# Fitting a helical minibinder to a neural-cadherin-like protein

This site on a neural-cadherin-like protein from Percomorphaceae posed a mixed chemical problem. Its strands and loops placed nonpolar side chains among charged residues and exposed backbone, so a binder had to cover the greasy patches without leaving polar groups stranded.

Target sequence: VRVVIIDENDCIPEFLQSIYSKDGIPETVTTATSLLQVSASDCDSEENAELTYYTLSPDFTISPHGTIFPAGPLDYERPNHLYEFVVMAIDKGEVPRTGTTTVRIRMANVNDEAPEFSQH

Starting minibinder, 63 residues: SSSEFFSRIYENFMRIVMDLGMPFEDLKEIMEKEFEKQYDEERRERLEKLLKEIEEEVKKRRQ

Here is the predicted structure of the unmutated complex.
């Protein structure tokens, strides 16, 4: 009998960075504005492994290729002007595995206390 | 608001578990780990309540 030593697929999807950060995001971004690109490796490249990206954040969406977009209006008025959320890569092969990373989106300092429309 | 924040999390969680087939326990573990790092105790307690609701709903839908 042939014993195939399956290495138990200890290889979970692994993001290229443990934290992805983007600063300077203005409130004028739209749901079509690409904010950040994440990427994970699928070191199980045998046959059926493909990575799909997901997030639980209610404020962002992520494309199948790892591109992050706003899911709706973003708000500067937050602690530290920061959104911080987990993004997951799911390997949908025979043994699905999940890797994670952290994404940080920092809103621009939109100092809009008074747009000065001097009216003469 | 905080209520809208947790409602959207509920919906995303349910979608990933029910529609994409991710095991509930795997997603729960990810979420708890990240909340521990980012949020205060009040929000973590609200998350725990939410996760119990999610788990019960997942069980109901999988009967």
């Amino acid at each position: 009998v042939r014993v195939v030593i399956i290495d138990e697929n200890d290889c979970i999807p692994e993001f290229l960075q443990s934290i992805y950060s983007k600063d300077g995001i203005p409130e004028t971004v739209t749901t079509a504005t690409s904010l950040l690109q994440v990427s994970a490796s699928d070191c199980d490249s045998e046959e059926n492994a493909e990575l799909t990206y997901y997030t639980l954040s209610p404020d962002f969406t992520i494309s199948p290729h790892g591109t992050i977009f706003p899911a709706g209006p973003l708000d500067y008025e937050r602690p530290n002007h920061l959104y911080e959320f987990v993004v997951m890569a799911i390997d949908k092969g025979e043994v699905p595995r999940t890797g994670t990373t952290t994404v940080r989106i920092r809103m621009a300092n939109v100092n809009d206390e008074a747009p000065e429309f001097s009216q003469h | 608001s905080s209520s809208e924040f947790f409602s959207r999390i509920y919906e995303n969680f349910m979608r990933i578990v029910m529609d994409l087939g991710m095991p509930f326990e795997d997603l729960k573990e990810i979420m708890e780990k990240e909340f521990e790092k980012q949020y205060d105790e009040e929000r973590r307690e609200r998350l725990e309540k939410l996760l119990k609701e999610i788990e019960e709903e997942v069980k109901k839908r999988r009967q």

All structures and binding effects here were model predictions, and experiments might show otherwise.

## The contacts at target Glu84 and Pro58

The first mutant carried Q38M in the binder's second helix, where Gln38 had rested against target Glu84. Next to the starting design, it was predicted to bind worse. It could not be placed reliably on the target, so the methionine's contacts were unknown.

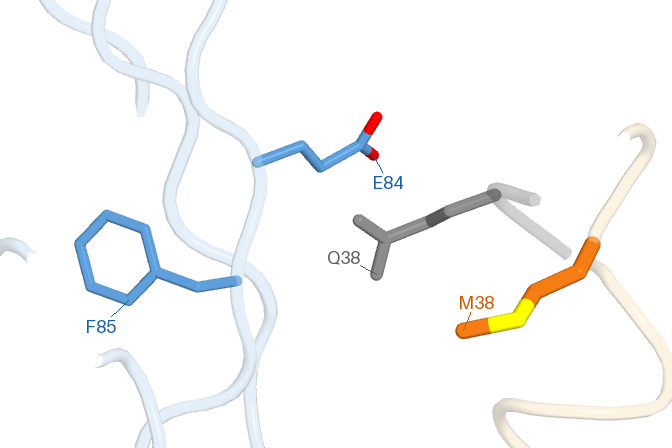
Q38M laid onto the earlier design's pose, with the old side chain gray, the new one orange, and target Glu84 and Phe85 blue. Only one of the repeated predictions is pictured each time, with dashes for its possible hydrogen bonds; the discussion ignores those that don't recur across predictions.

R8Y changed Arg8 in the first helix, which had leaned on target Pro58. Applied to the starting design, it disfavored predicted binding. No trustworthy pose emerged. Aromatic rings often stack well on proline, but arginine's charge or flexibility may have mattered more here.

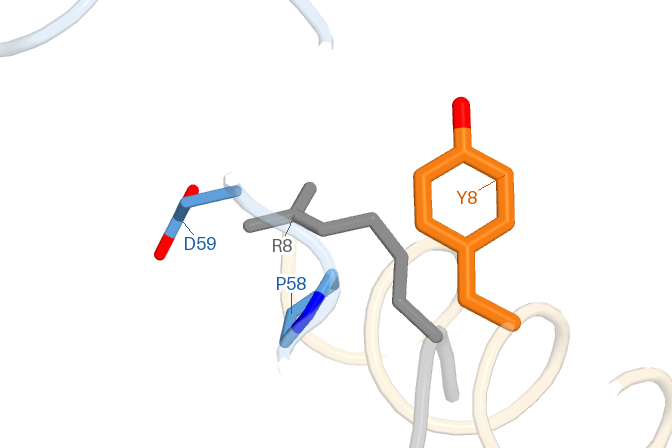
R8Y with target Pro58 and Asp59.

Q38Y put an aromatic ring in place of the glutamine beside target Glu84. When it was introduced, computed binding declined. The complex was too uncertain to show why.

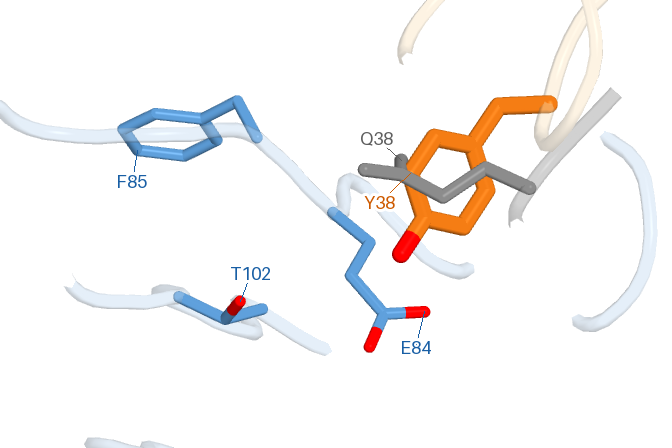
Q38Y with target Glu84, Phe85 and Thr102.

Y39N shortened a binder loop residue that had only grazed target Glu84. With this replacement, the binder was expected to bind less tightly. Its placement was unresolved, and the faint original contact offered little explanation.

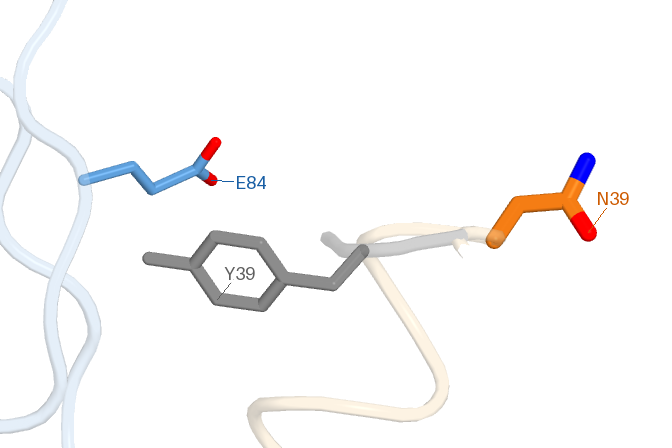
Y39N laid onto the earlier design's pose, with target Glu84.

## The surface around target Leu56 and Val86

E34Q removed the charge from Glu34, which had lain against target Val86 from the second helix. According to the prediction, the mutant bound about as well as the starting design, and it was not kept. Gln34 hydrogen-bonded to the backbone of target Leu56 and Val86 and touched Leu56 and Phe85, while binder Asn12 lost its packing against Leu56. The gains and the loss may have offset each other.

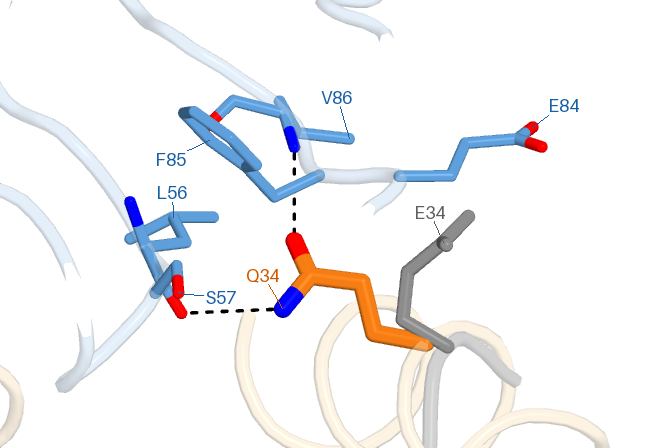
E34Q, with the old binder laid onto the new pose, among target Leu56, Ser57, Glu84, Phe85 and Val86.

F13L replaced a first-helix ring that had contacted target Leu56. Given this replacement, the binder was predicted to hold the target less well. No dependable pose was found, though the smaller leucine may have left a gap at the interface or between the helices.

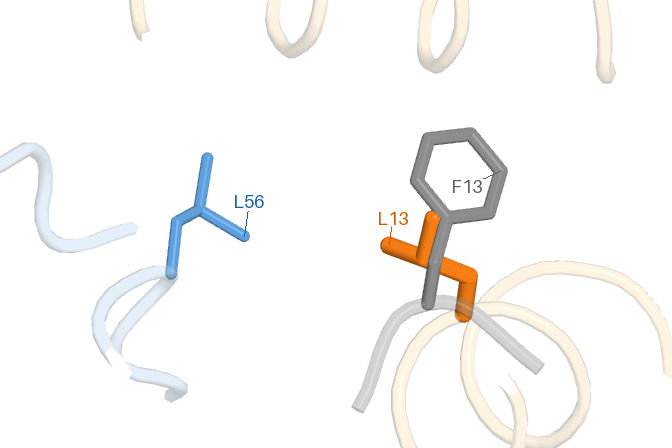
F13L with target Leu56.

## The flanks at target Tyr54 and Glu84

L20Y enlarged Leu20, which had met target Tyr54 near the end of the first helix. Compared with the starting design, the mutant was predicted to bind worse. Its position was too uncertain to tell whether the two rings met.

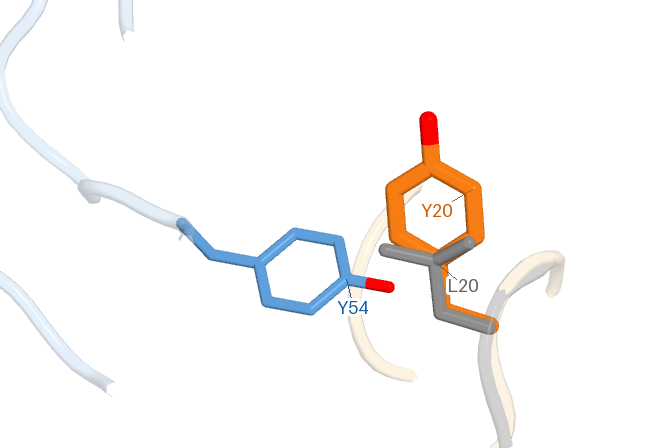
L20Y laid onto the earlier design's pose, with target Tyr54.

Q38K put a positive charge where glutamine had touched target Glu84. Applied to the starting design, it disfavored modelled binding. A salt bridge was chemically plausible, but no reliable structure supported one.

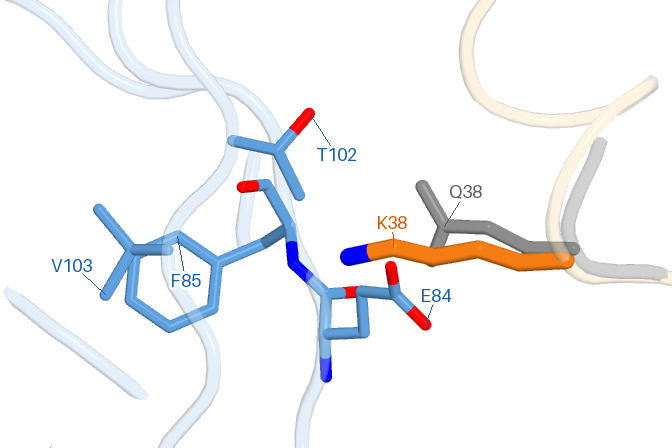
Q38K laid onto the earlier design's pose, with target Glu84, Phe85, Thr102 and Val103.

L20R exchanged the leucine against target Tyr54 for a long, charged side chain. When it was introduced, predicted binding improved greatly, and this mutant became the best design so far. Arg20 itself only brushed target Pro96. Elsewhere, binder Ile30 reached target Leu56, binder Lys37 formed a salt bridge with target Glu84, and binder Gln38 hydrogen-bonded to target Arg78, although binder Glu34 lost its packing against target Val86. The benefit therefore seemed indirect, perhaps arising from a better-seated second helix.

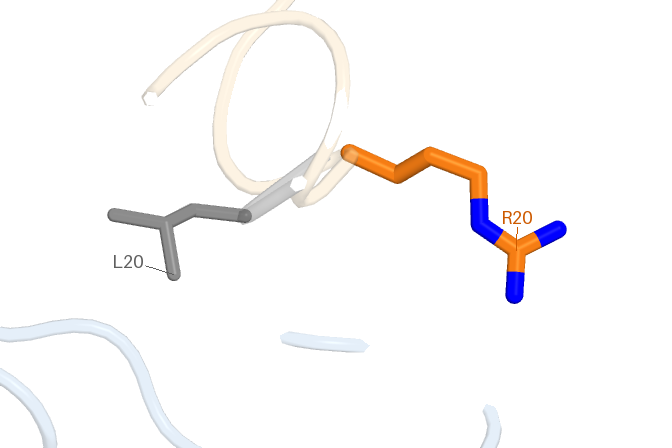
L20R, with the old binder laid onto the new pose and no target residue near enough to draw.

Q38M was then added to the L20R design, in which Gln38 hydrogen-bonded to target Arg78 and the backbone of Glu84. With methionine there, the binder was expected to bind less tightly. Met38 made no lasting target contact. Binder Phe35 gained a contact with target Pro58, but the Lys37 salt bridge disappeared, as did the contacts of binder Met22 and Ile30 with target Met88 and Leu56, respectively. The likely cause was methionine's inability to replace the amide's hydrogen bonds.

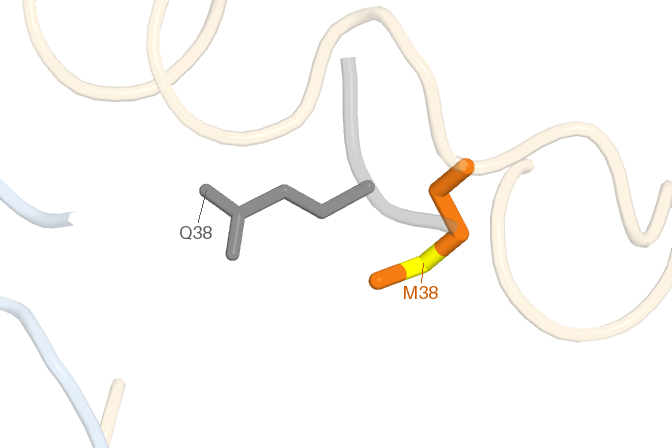
Q38M, with the old binder laid onto the new pose and no target residue within drawing range.

## The first helix along target Tyr54 to Pro58

S7A altered Ser7, a first-helix residue with no persistent target contact. According to the prediction, the mutant bound much like the best design so far, and it was set aside. Ala7 also stayed clear of the target, which probably explained the indifference.

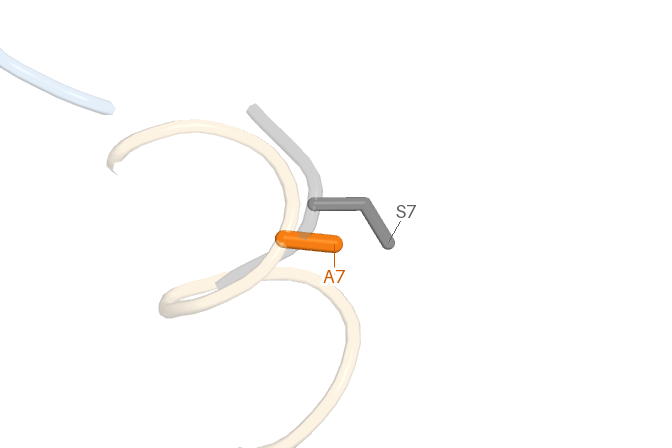
S7A, with no target residue close enough to show.

I16F enlarged Ile16, which had nestled against target Tyr54 and Leu56. Given this replacement, the L20R design was predicted to bind far worse. Phe16 kept both contacts and added target Thr55. Binder Ile30 gained target Met88, while binder Met22 lost target Thr98. The ring may have been too bulky, disturbing the neighboring packing even as it touched more of the target.

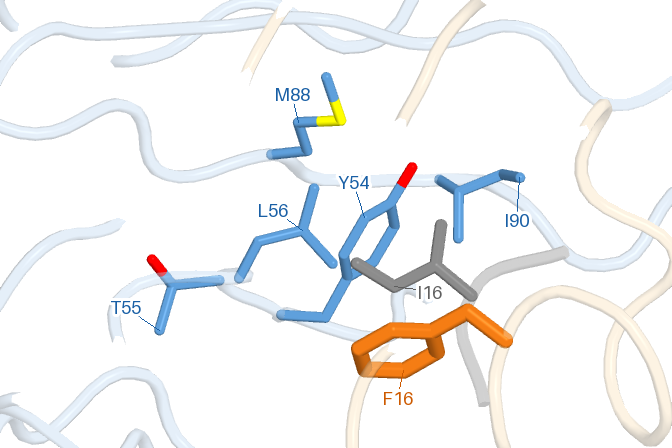
I16F with target Tyr54, Thr55, Leu56, Met88 and Ile90.

R15E reversed the charge of Arg15, which had lain against target Tyr54. Next to the best design so far, this mutant bound far worse in the prediction. Glu15 still touched Tyr54, and binder Arg20 gained a hydrogen bond to that residue. However, binder Asn12 lost its packing against target Leu56 and its hydrogen bonds to the backbone of Leu56 and Ser57. Losing that anchor probably outweighed the new bond.

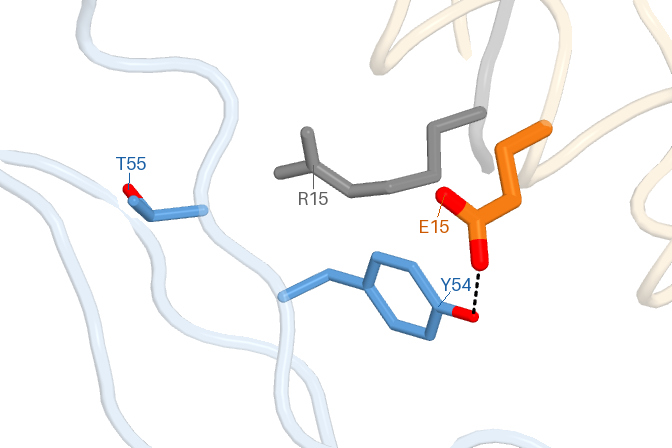
R15E with target Tyr54 and Thr55.

R8D placed a short acidic residue where Arg8 had both touched target Pro58 and hydrogen-bonded to its backbone. Applied to the best design so far, it strongly disfavored computed binding. No credible pose was obtained. Aspartate, like the earlier tyrosine, lacked arginine's flexible, positively charged reach, and it may also have been repelled by target Asp59.

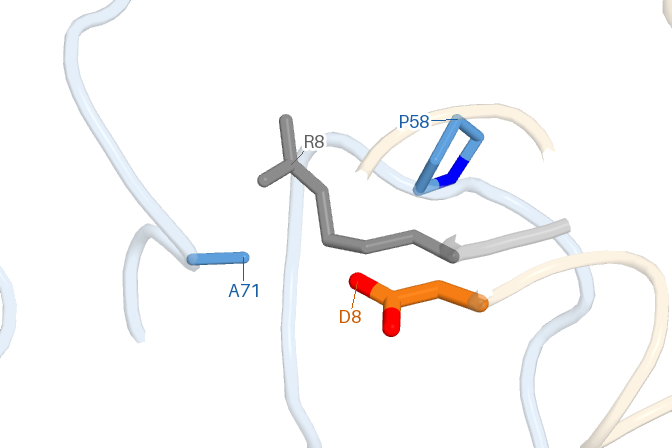
R8D with target Pro58 and Ala71.

I16V trimmed one carbon from the isoleucine against target Tyr54 and Leu56. When it was introduced, predicted binding improved, and it was carried forward with L20R. Val16 touched target Tyr54 and Met88, while the salt bridge from binder Lys37 to target Glu84 was lost. Taken with I16F, this suggested that a smaller side chain let the helix settle more comfortably.

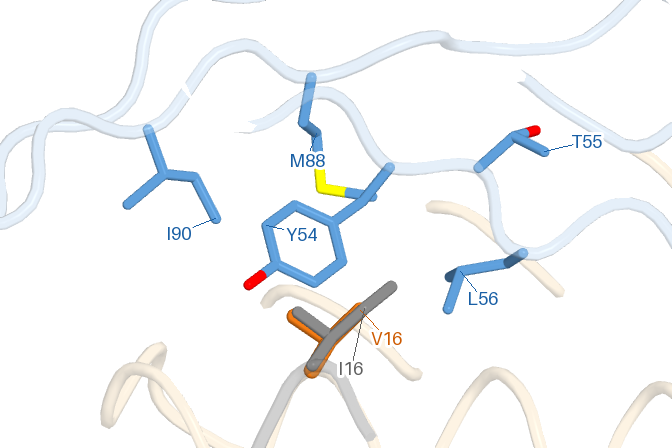
I16V with target Tyr54, Thr55, Leu56, Met88 and Ile90.

## The polar patch at target Arg78 and Glu84

Q38M was tried in the I16V+L20R design, where Gln38 rested against target Glu84 and hydrogen-bonded to its backbone and to Arg78. With this replacement, the binder was expected to bind far less tightly. Met38 found no stable partner, the pose shifted, and binder Tyr39 lost its hydrogen bond to target Asp59. New packing of binder Arg20, Ile30 and Glu34 against target Tyr54, Met88 and Val86, respectively, apparently could not make up for the missing polar contacts.

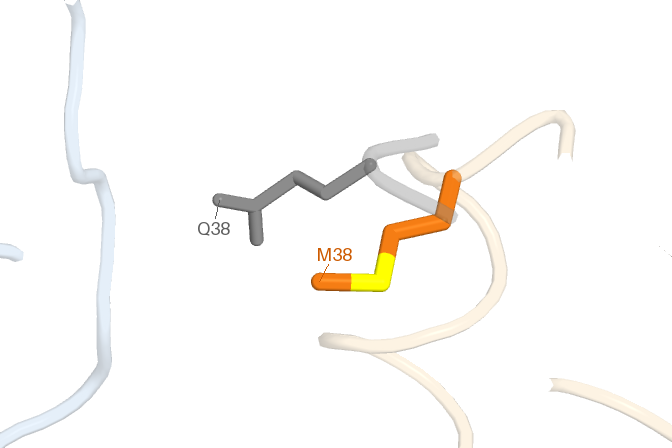
Q38M, with the old binder laid onto the new pose and no target residue close enough to appear.

## The whole interface

The best design overall was I16V+L20R. It was predicted to bind far better than the starting design, and its interface was modelled with confidence.

Final sequence: SSSEFFSRIYENFMRVVMDRGMPFEDLKEIMEKEFEKQYDEERRERLEKLLKEIEEEVKKRRQ

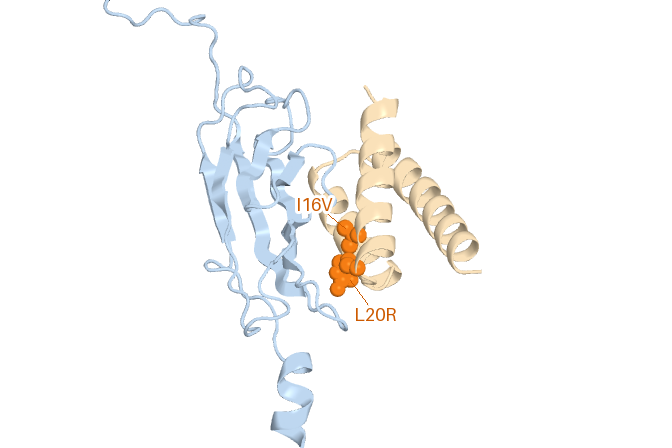
The final complex, with the target pale blue, the binder pale orange, and the side chains changed by I16V+L20R as orange spheres.

The predictions favored a nonpolar center, with binder Phe13, Met22, Leu27, Ile30 and Met31 covering target Leu56, Val86, Met88 and Thr98. Binder Phe5 and Ile9 covered target Pro58, while binder Arg15 and Val16 met target Tyr54. Hydrogen bonds surrounded this packing: binder Arg8, Asn12, Glu34 and Gln38 engaged the target's backbone, and Gln38 and Tyr39 reached target Arg78 and Asp59.

Among the side chains tried, the predictions preferred arginine at binder positions 8, 15 and 20, phenylalanine at 13, compact valine at 16, glutamine at 38 and tyrosine at 39. They tolerated alanine at 7 and glutamine at 34. They argued against acidic residues at 8 and 15, aromatic rings at 8, 16 and 20, smaller residues at 13 and 39, and giving up the hydrogen-bonding amide at 38.